Substitutions in a minibinder against a MerR family transcriptional regulator

The target is a MerR family transcriptional regulator from Pseudomonadota, possibly a single domain of it: MSEYTALIHGVVVEENVDLNLIELCRASHAPVEQIHVWVVEGVLEPEGQTPTEWRFRGPSLRRARLAVRLTRDLDVNAAGVALALDLMDEIAGLRAKLQHLAVHEIDA

The starting binder is a minibinder of 84 residues: FREYFEVMRRMPLRERVQARLGIHAFVREYRARGIGDEGFDAFFDEHFPAVRRFVAPYVKSEEEVEAFRRSLREFVRAYIEVHR

Computed backbone of the complex, before any changes:
Amino acid sequence: MSEYTALIHGVVVEENVDLNLIELCRASHAPVEQIHVWVVEGVLEPEGQTPTEWRFRGPSLRRARLAVRLTRDLDVNAAGVALALDLMDEIAGLRAKLQHLAVHEIDA
Amino acid sequence: FREYFEVMRRMPLRERVQARLGIHAFVREYRARGIGDEGFDAFFDEHFPAVRRFVAPYVKSEEEVEAFRRSLREFVRAYIEVHR
């Protein structure tokens, strides 16, 4: 049994986090103020009513880390980051759908 | 914010972008008119019927509409505060 079975599922680990605001800030290397901006711009979608109650689950860590890179390296503002990440997710979804259709057509 | 995000996630990307542009436009007009905290609820209520029609395909009950209305109001207030 390969010791890297957990690494294969590790791609899913970043997609299945459950972090509070402080933990997300530490893991993403983003300041709290930036996380707040990203929430109201729709980059991140926490559960909870107030910042002290926020839980960032699912792909939140991946999205925050990409948001940091888009902001720092490409100088994209927060509204543009939200759009970029949504477009990337849409492209990934469409590519997966096309690959699924191609497999079925070949096998049929 | 949960109910707001739930409805937004049901929307195709093009409509989600339109919804977010709508929030930006609402806040821009709110500020341009100098409405302030006391006028916010009335201004929000004036615009919500159009929002309701826009999201109608993505809400399943009157209960969901009211939850979305409440959640959206909180979200827009938070947006205004963060971008003060």

The site mixes hydrophobic and acidic surfaces. Helix 4 of the binder lays F75, Y79 and V82 against a helical patch formed by target H36, V37 and V40. Beside it, target E41 makes polar contacts with binder R20, H24 and H83. Binder L13, in helix 2, rests on target D86, L87 and E90. Toward the binder's N terminus, F1 touches target V39, while F5 and R9 meet E45 in a target loop.

All structures and effects described here are predictions from a model, and none has been checked by experiment. Each step makes a substitution in the baseline, the best design so far, and is judged against it.

A78W in the binder likely makes a poorer binder than the baseline. A78, in helix 4, only grazes target V40, whereas tryptophan packs against V40 and reaches target P51 and W54. The added contacts do not explain the loss, though the bulky indole may fit this surface at some cost in strain. The starting design remains the baseline.

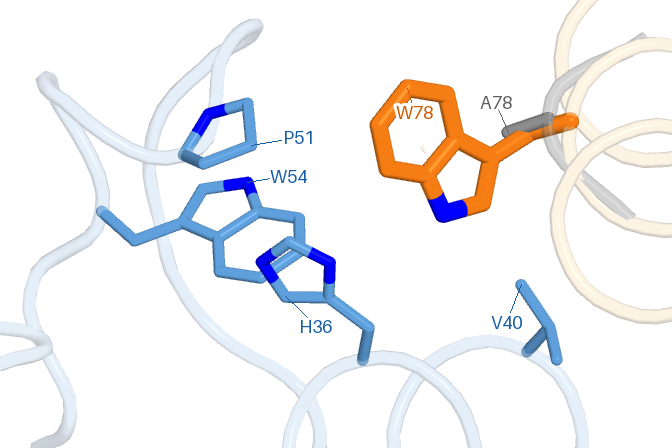
A78W is shown with the old side chain in gray, the new one in orange, and target H36, V40, P51 and W54 in blue. Throughout, dashed lines are the polar contacts of just the one model drawn; the text counts only contacts that most of the models share.

Introduced into the binder, R2N improves the predicted affinity. R2, in the N-terminal loop, has no lasting contact with the target. Asparagine forms a hydrogen bond to the backbone of target G48, and binder F5 gains packing against target P46. A short amide is plausibly easier to hold against a nearby backbone than a long, flexible arginine. R2N is carried forward.

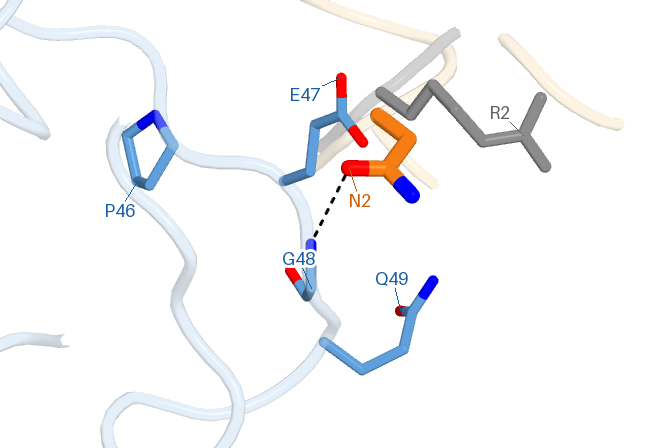
R2N is shown beside target P46, E47, G48 and Q49.

If the binder undergoes L13H, its complex with the target is expected to form far less readily. Leucine in helix 2 lies against target D86, L87 and E90, while histidine touches D89 and E90. Binder V17 picks up contact with target L83, but that does not compensate. The likely cost is the hydrophobic contact with target L87, which the more polar ring fails to keep. Leucine stays.

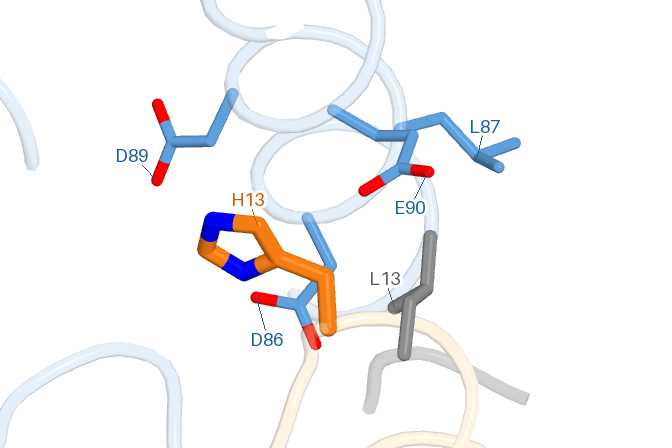
L13H is shown with target D86, L87, D89 and E90.

With L13K, predicted binding deteriorates sharply versus the baseline. Lysine might seem a natural partner for target D86 and E90, but the variant cannot be placed reliably on the target, so its contacts are unknown. Together with the histidine result, this suggests that leucine's nonpolar packing matters more here than matching the surrounding charge. The substitution is dropped.

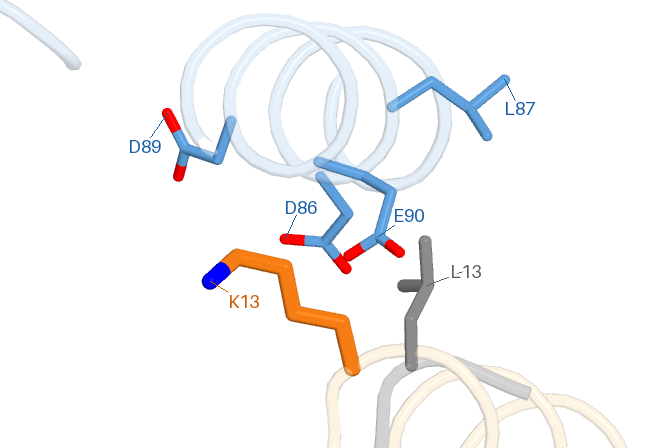
L13K is shown near target D86, L87, D89 and E90.

Following A78F, the binder is predicted to hold the target more tightly. Where alanine only brushes target V40, phenylalanine settles against H36, V40, P51 and W54. Tryptophan reaches much of the same patch and fares worse than alanine, so the smaller ring probably has the better shape for it. The backbone of binder F1 also gains hydrogen bonds to target G48 and Q49. The baseline now carries R2N+A78F.

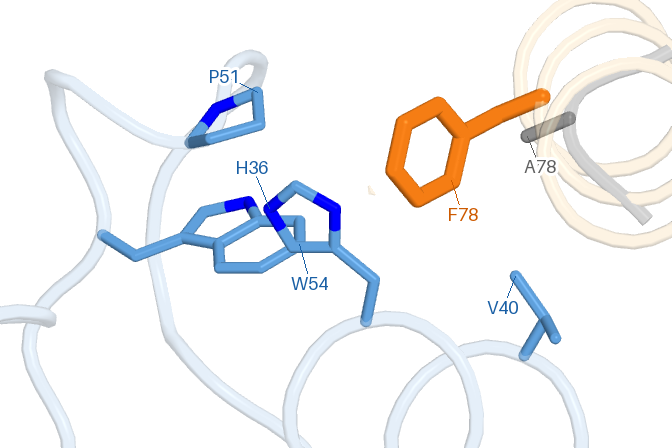
A78F is shown with target H36, V40, P51 and W54.

The expectation is that F1V leaves binding about unchanged. At the tip of the binder's N-terminal loop, valine keeps the backbone hydrogen bond to target Q49 but loses the one to G48, along with phenylalanine's packing on V39. Binder F5 takes up contact with target V39, which may offset those losses. The baseline keeps F1 in this step.

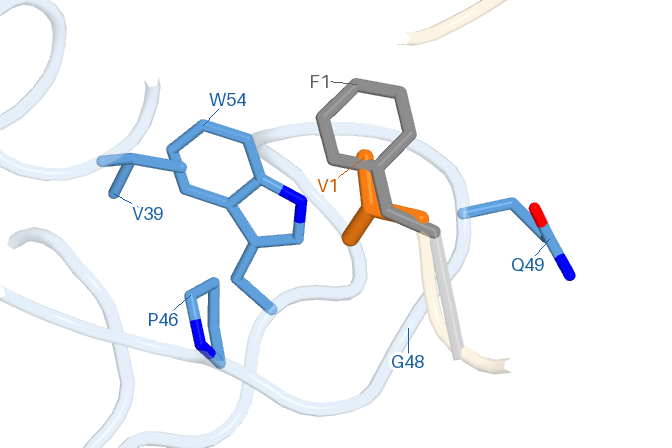
F1V is shown among target V39, P46, G48, Q49 and W54.

F78S likely makes the design a poorer binder than the baseline. Serine gives up the ring's packing on target H36, P51 and W54 and scarcely reaches V40. A small polar side chain presumably leaves this largely nonpolar patch uncovered, much as alanine does. F78 is retained.

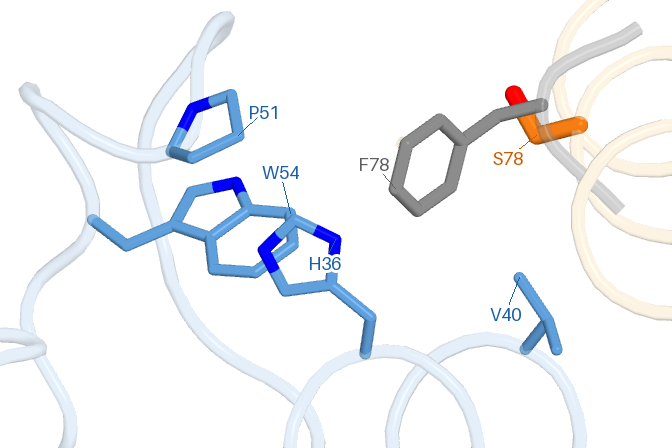
F78S is shown facing target H36, V40, P51 and W54.

Introduced into the binder, Y79L severely compromises the predicted affinity. In the baseline, this helix 4 tyrosine packs against target V40 and E41 and hydrogen bonds to E41. The leucine variant has no trustworthy bound arrangement to compare. One inference is that a shorter, branched side chain cannot stand in for the flat ring, even though it is hydrophobic. Y79 stays.

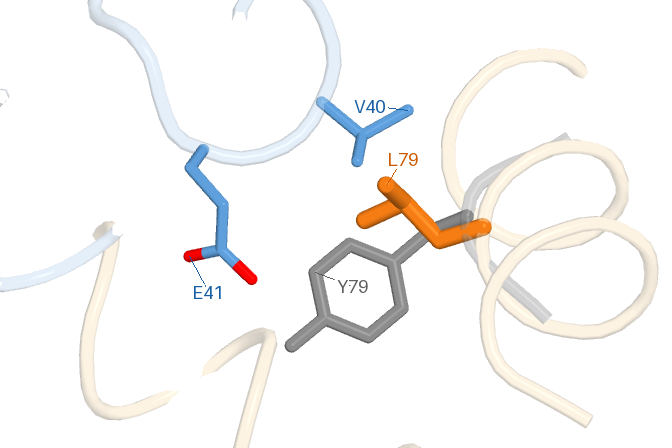
Y79L is shown with target V40 and E41, with the variant laid onto the earlier design's pose.

If the binder undergoes F75N, the complex is predicted to form much less readily. F75, also in helix 4, rests on target V40, which asparagine hardly reaches. Binder H83 gains packing on target V37, but the backbone bond between binder F1 and target G48 disappears. The amide probably covers the valine poorly, and the effect appears to spread to the loop. F75 is kept.

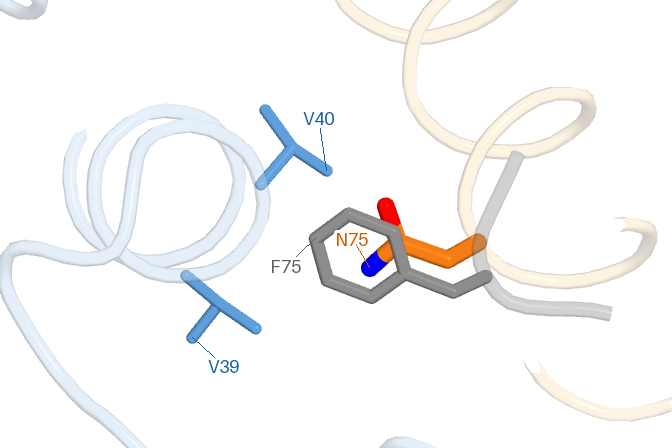
F75N is shown next to target V39 and V40.

With N2L, modelled binding deteriorates versus the baseline. Leucine is close to asparagine in size, but its side chain cannot hydrogen bond to the backbone of target G48 and only skims G48 and Q49. New packing of binder F5 on target V39 is not enough to compensate. As neither arginine nor leucine makes that bond, it is the likely source of asparagine's advantage. N2 remains.

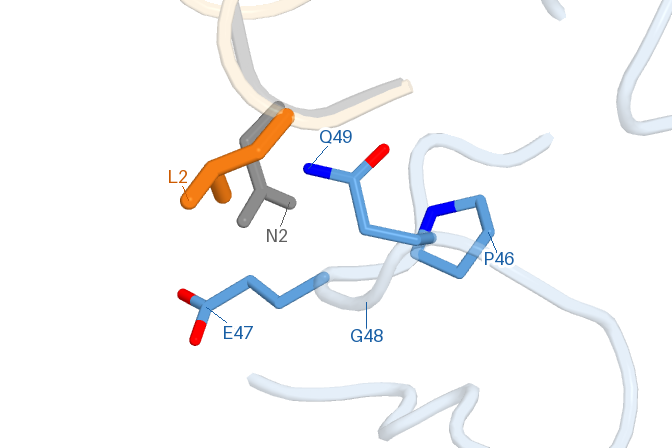
N2L is shown alongside target P46, E47, G48 and Q49.

Following V82I, the binder is expected to bind less tightly. Both side chains at this helix 4 position touch target H36, V37 and V40, so the contacts offer no explanation. Valine may already fill the available space, leaving little room for an extra carbon. The baseline is unchanged.

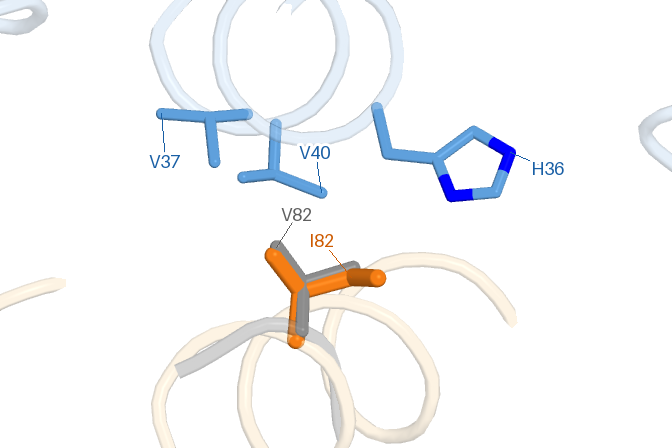
V82I is shown against target H36, V37 and V40.

The prediction is that F5R greatly weakens binding. F5, in helix 1, lies on target E45 and P46. Arginine still touches E45 but exchanges the packing on P46 for a hydrogen bond to its backbone. Meanwhile binder F1 loses contact with target V39, and both F1 and N2 lose their hydrogen bonds to target G48. The ring seems to help seat the whole N terminus, and F5 is kept.

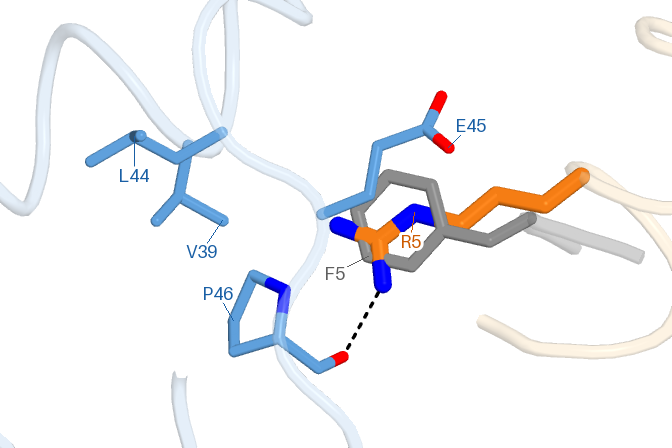
F5R is shown with target V39, L44, E45 and P46.

F1S likely yields a better binder than the baseline. Serine loses the packing on target V39 but preserves the backbone hydrogen bonds to G48 and Q49. Binder F5 now covers target V39, and binder R9 gains a hydrogen bond to the backbone of target E45, although binder E6 comes close to the like charge of target E47. A small residue may let this segment settle without sacrificing the G48 bond, which valine loses. The baseline becomes F1S+R2N+A78F.

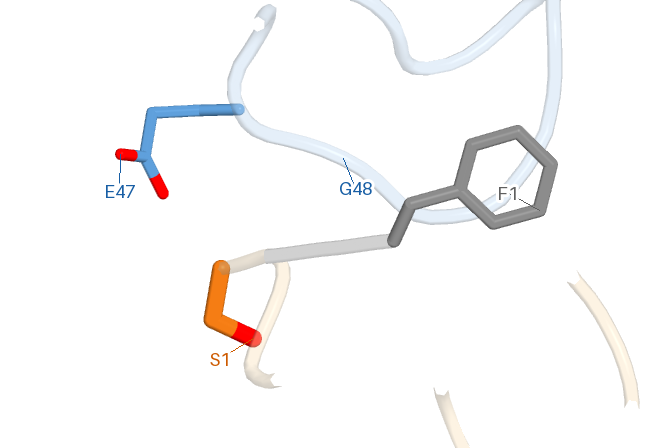
F1S is shown with target E47 and G48, with the old binder laid onto the new pose.

Introduced into the binder, S1Y gives a far lower predicted affinity. Tyrosine retains the backbone bonds to target G48 and Q49, adds packing on W54, and relieves the close approach of binder E6 to target E47. However, binder F5 leaves target V39, and binder R9 loses its bond to the backbone of target E45. A large ring here appears to undo the arrangement that serine allows. S1 stays.

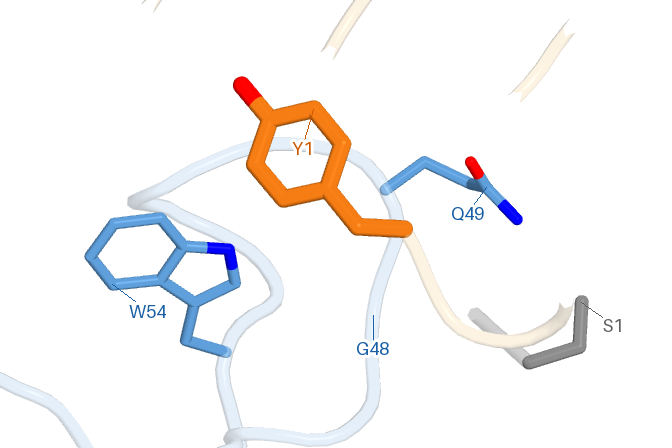
S1Y is shown with target G48, Q49 and W54, with the old binder laid onto the new pose.

If the binder undergoes H24R, the complex is expected to form about as readily as before. In helix 2, histidine's hydrogen bond to target E41 becomes a salt bridge from arginine, while binder Y79 loses its own hydrogen bond to E41. The gain and loss may roughly cancel around this shared partner. The baseline keeps H24.

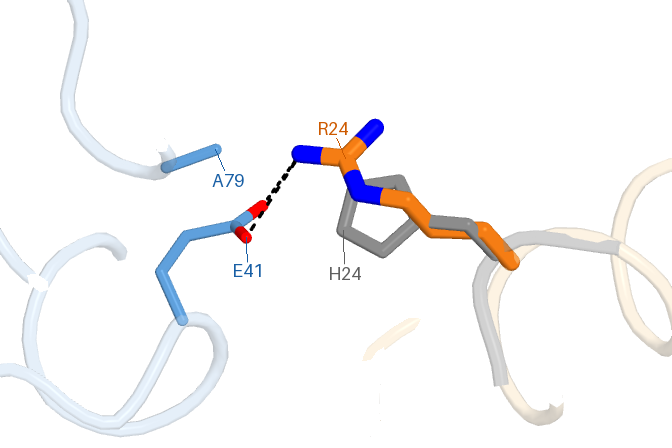
H24R is shown near target E41 and A79.

With Y79F, predicted binding holds roughly steady versus the baseline. Removing the hydroxyl removes the hydrogen bond to target E41, but the ring still packs against target V40. Set beside the large loss with leucine, this suggests that the aromatic ring supplies most of the position's value. Y79F is not carried forward.

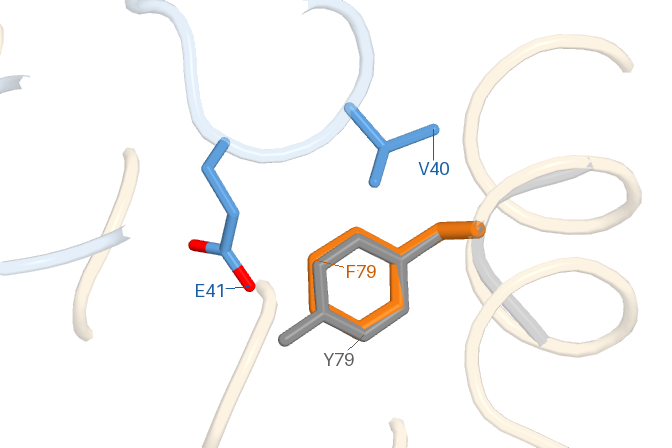
Y79F is shown beside target V40 and E41.

Following H24D, the binder is predicted to hold the target less tightly. Aspartate loses the hydrogen bond to target E41 and finds no stable contact in its place. Binder Y79 also loses its bond to E41, and binder L13 no longer touches target E90. Since histidine and arginine are both tolerated, repulsion from the target's carboxylate is a plausible cause. H24 stays.

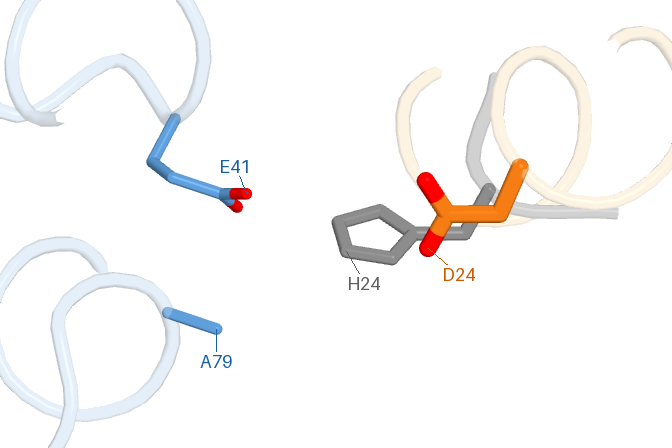
H24D is shown with target E41 and A79.

The best design overall is F1S+R2N+A78F, which has a confidently modelled interface and is predicted to bind far better than the starting binder: SNEYFEVMRRMPLRERVQARLGIHAFVREYRARGIGDEGFDAFFDEHFPAVRRFVAPYVKSEEEVEAFRRSLREFVRFYIEVHR

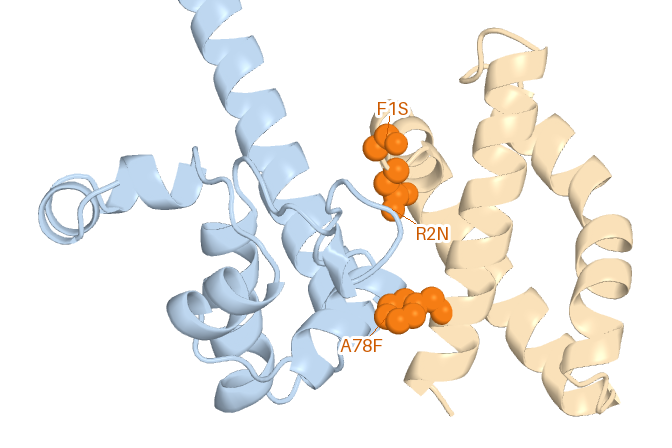
The whole final complex is shown with the target in pale blue, the binder in pale orange, and the side chains of F1S+R2N+A78F as orange spheres.

Against this target, the predictions favor a well-fitted hydrophobic face on binder helix 4, centered on target V40. That means phenylalanine at 75, tyrosine or phenylalanine at 79, valine at 82, and phenylalanine at 78 to reach target P51 and W54. Small polar residues at 75 or 78 and leucine at 79 are disfavored, as is the extra bulk of tryptophan at 78 or isoleucine at 82.

Along the target loop from E45 to Q49, they favor a binder N terminus that can hydrogen bond to the backbone: serine rather than a large ring at 1, asparagine at 2, and phenylalanine rather than arginine at 5 to cover target V39 and P46. In helix 2, they favor leucine at 13 over histidine or lysine, despite the acidic surroundings, and histidine or arginine over aspartate at 24, opposite target E41.

The final model also pairs binder R9 with target E45 and E47, binder R16 and R20 with target D86, and binder H83 with target E41, though no step tests those positions. Overall, the predictions favor meeting the target's acids with hydrogen bond donors and positive charges, provided these do not replace the nonpolar side chains that pack against it.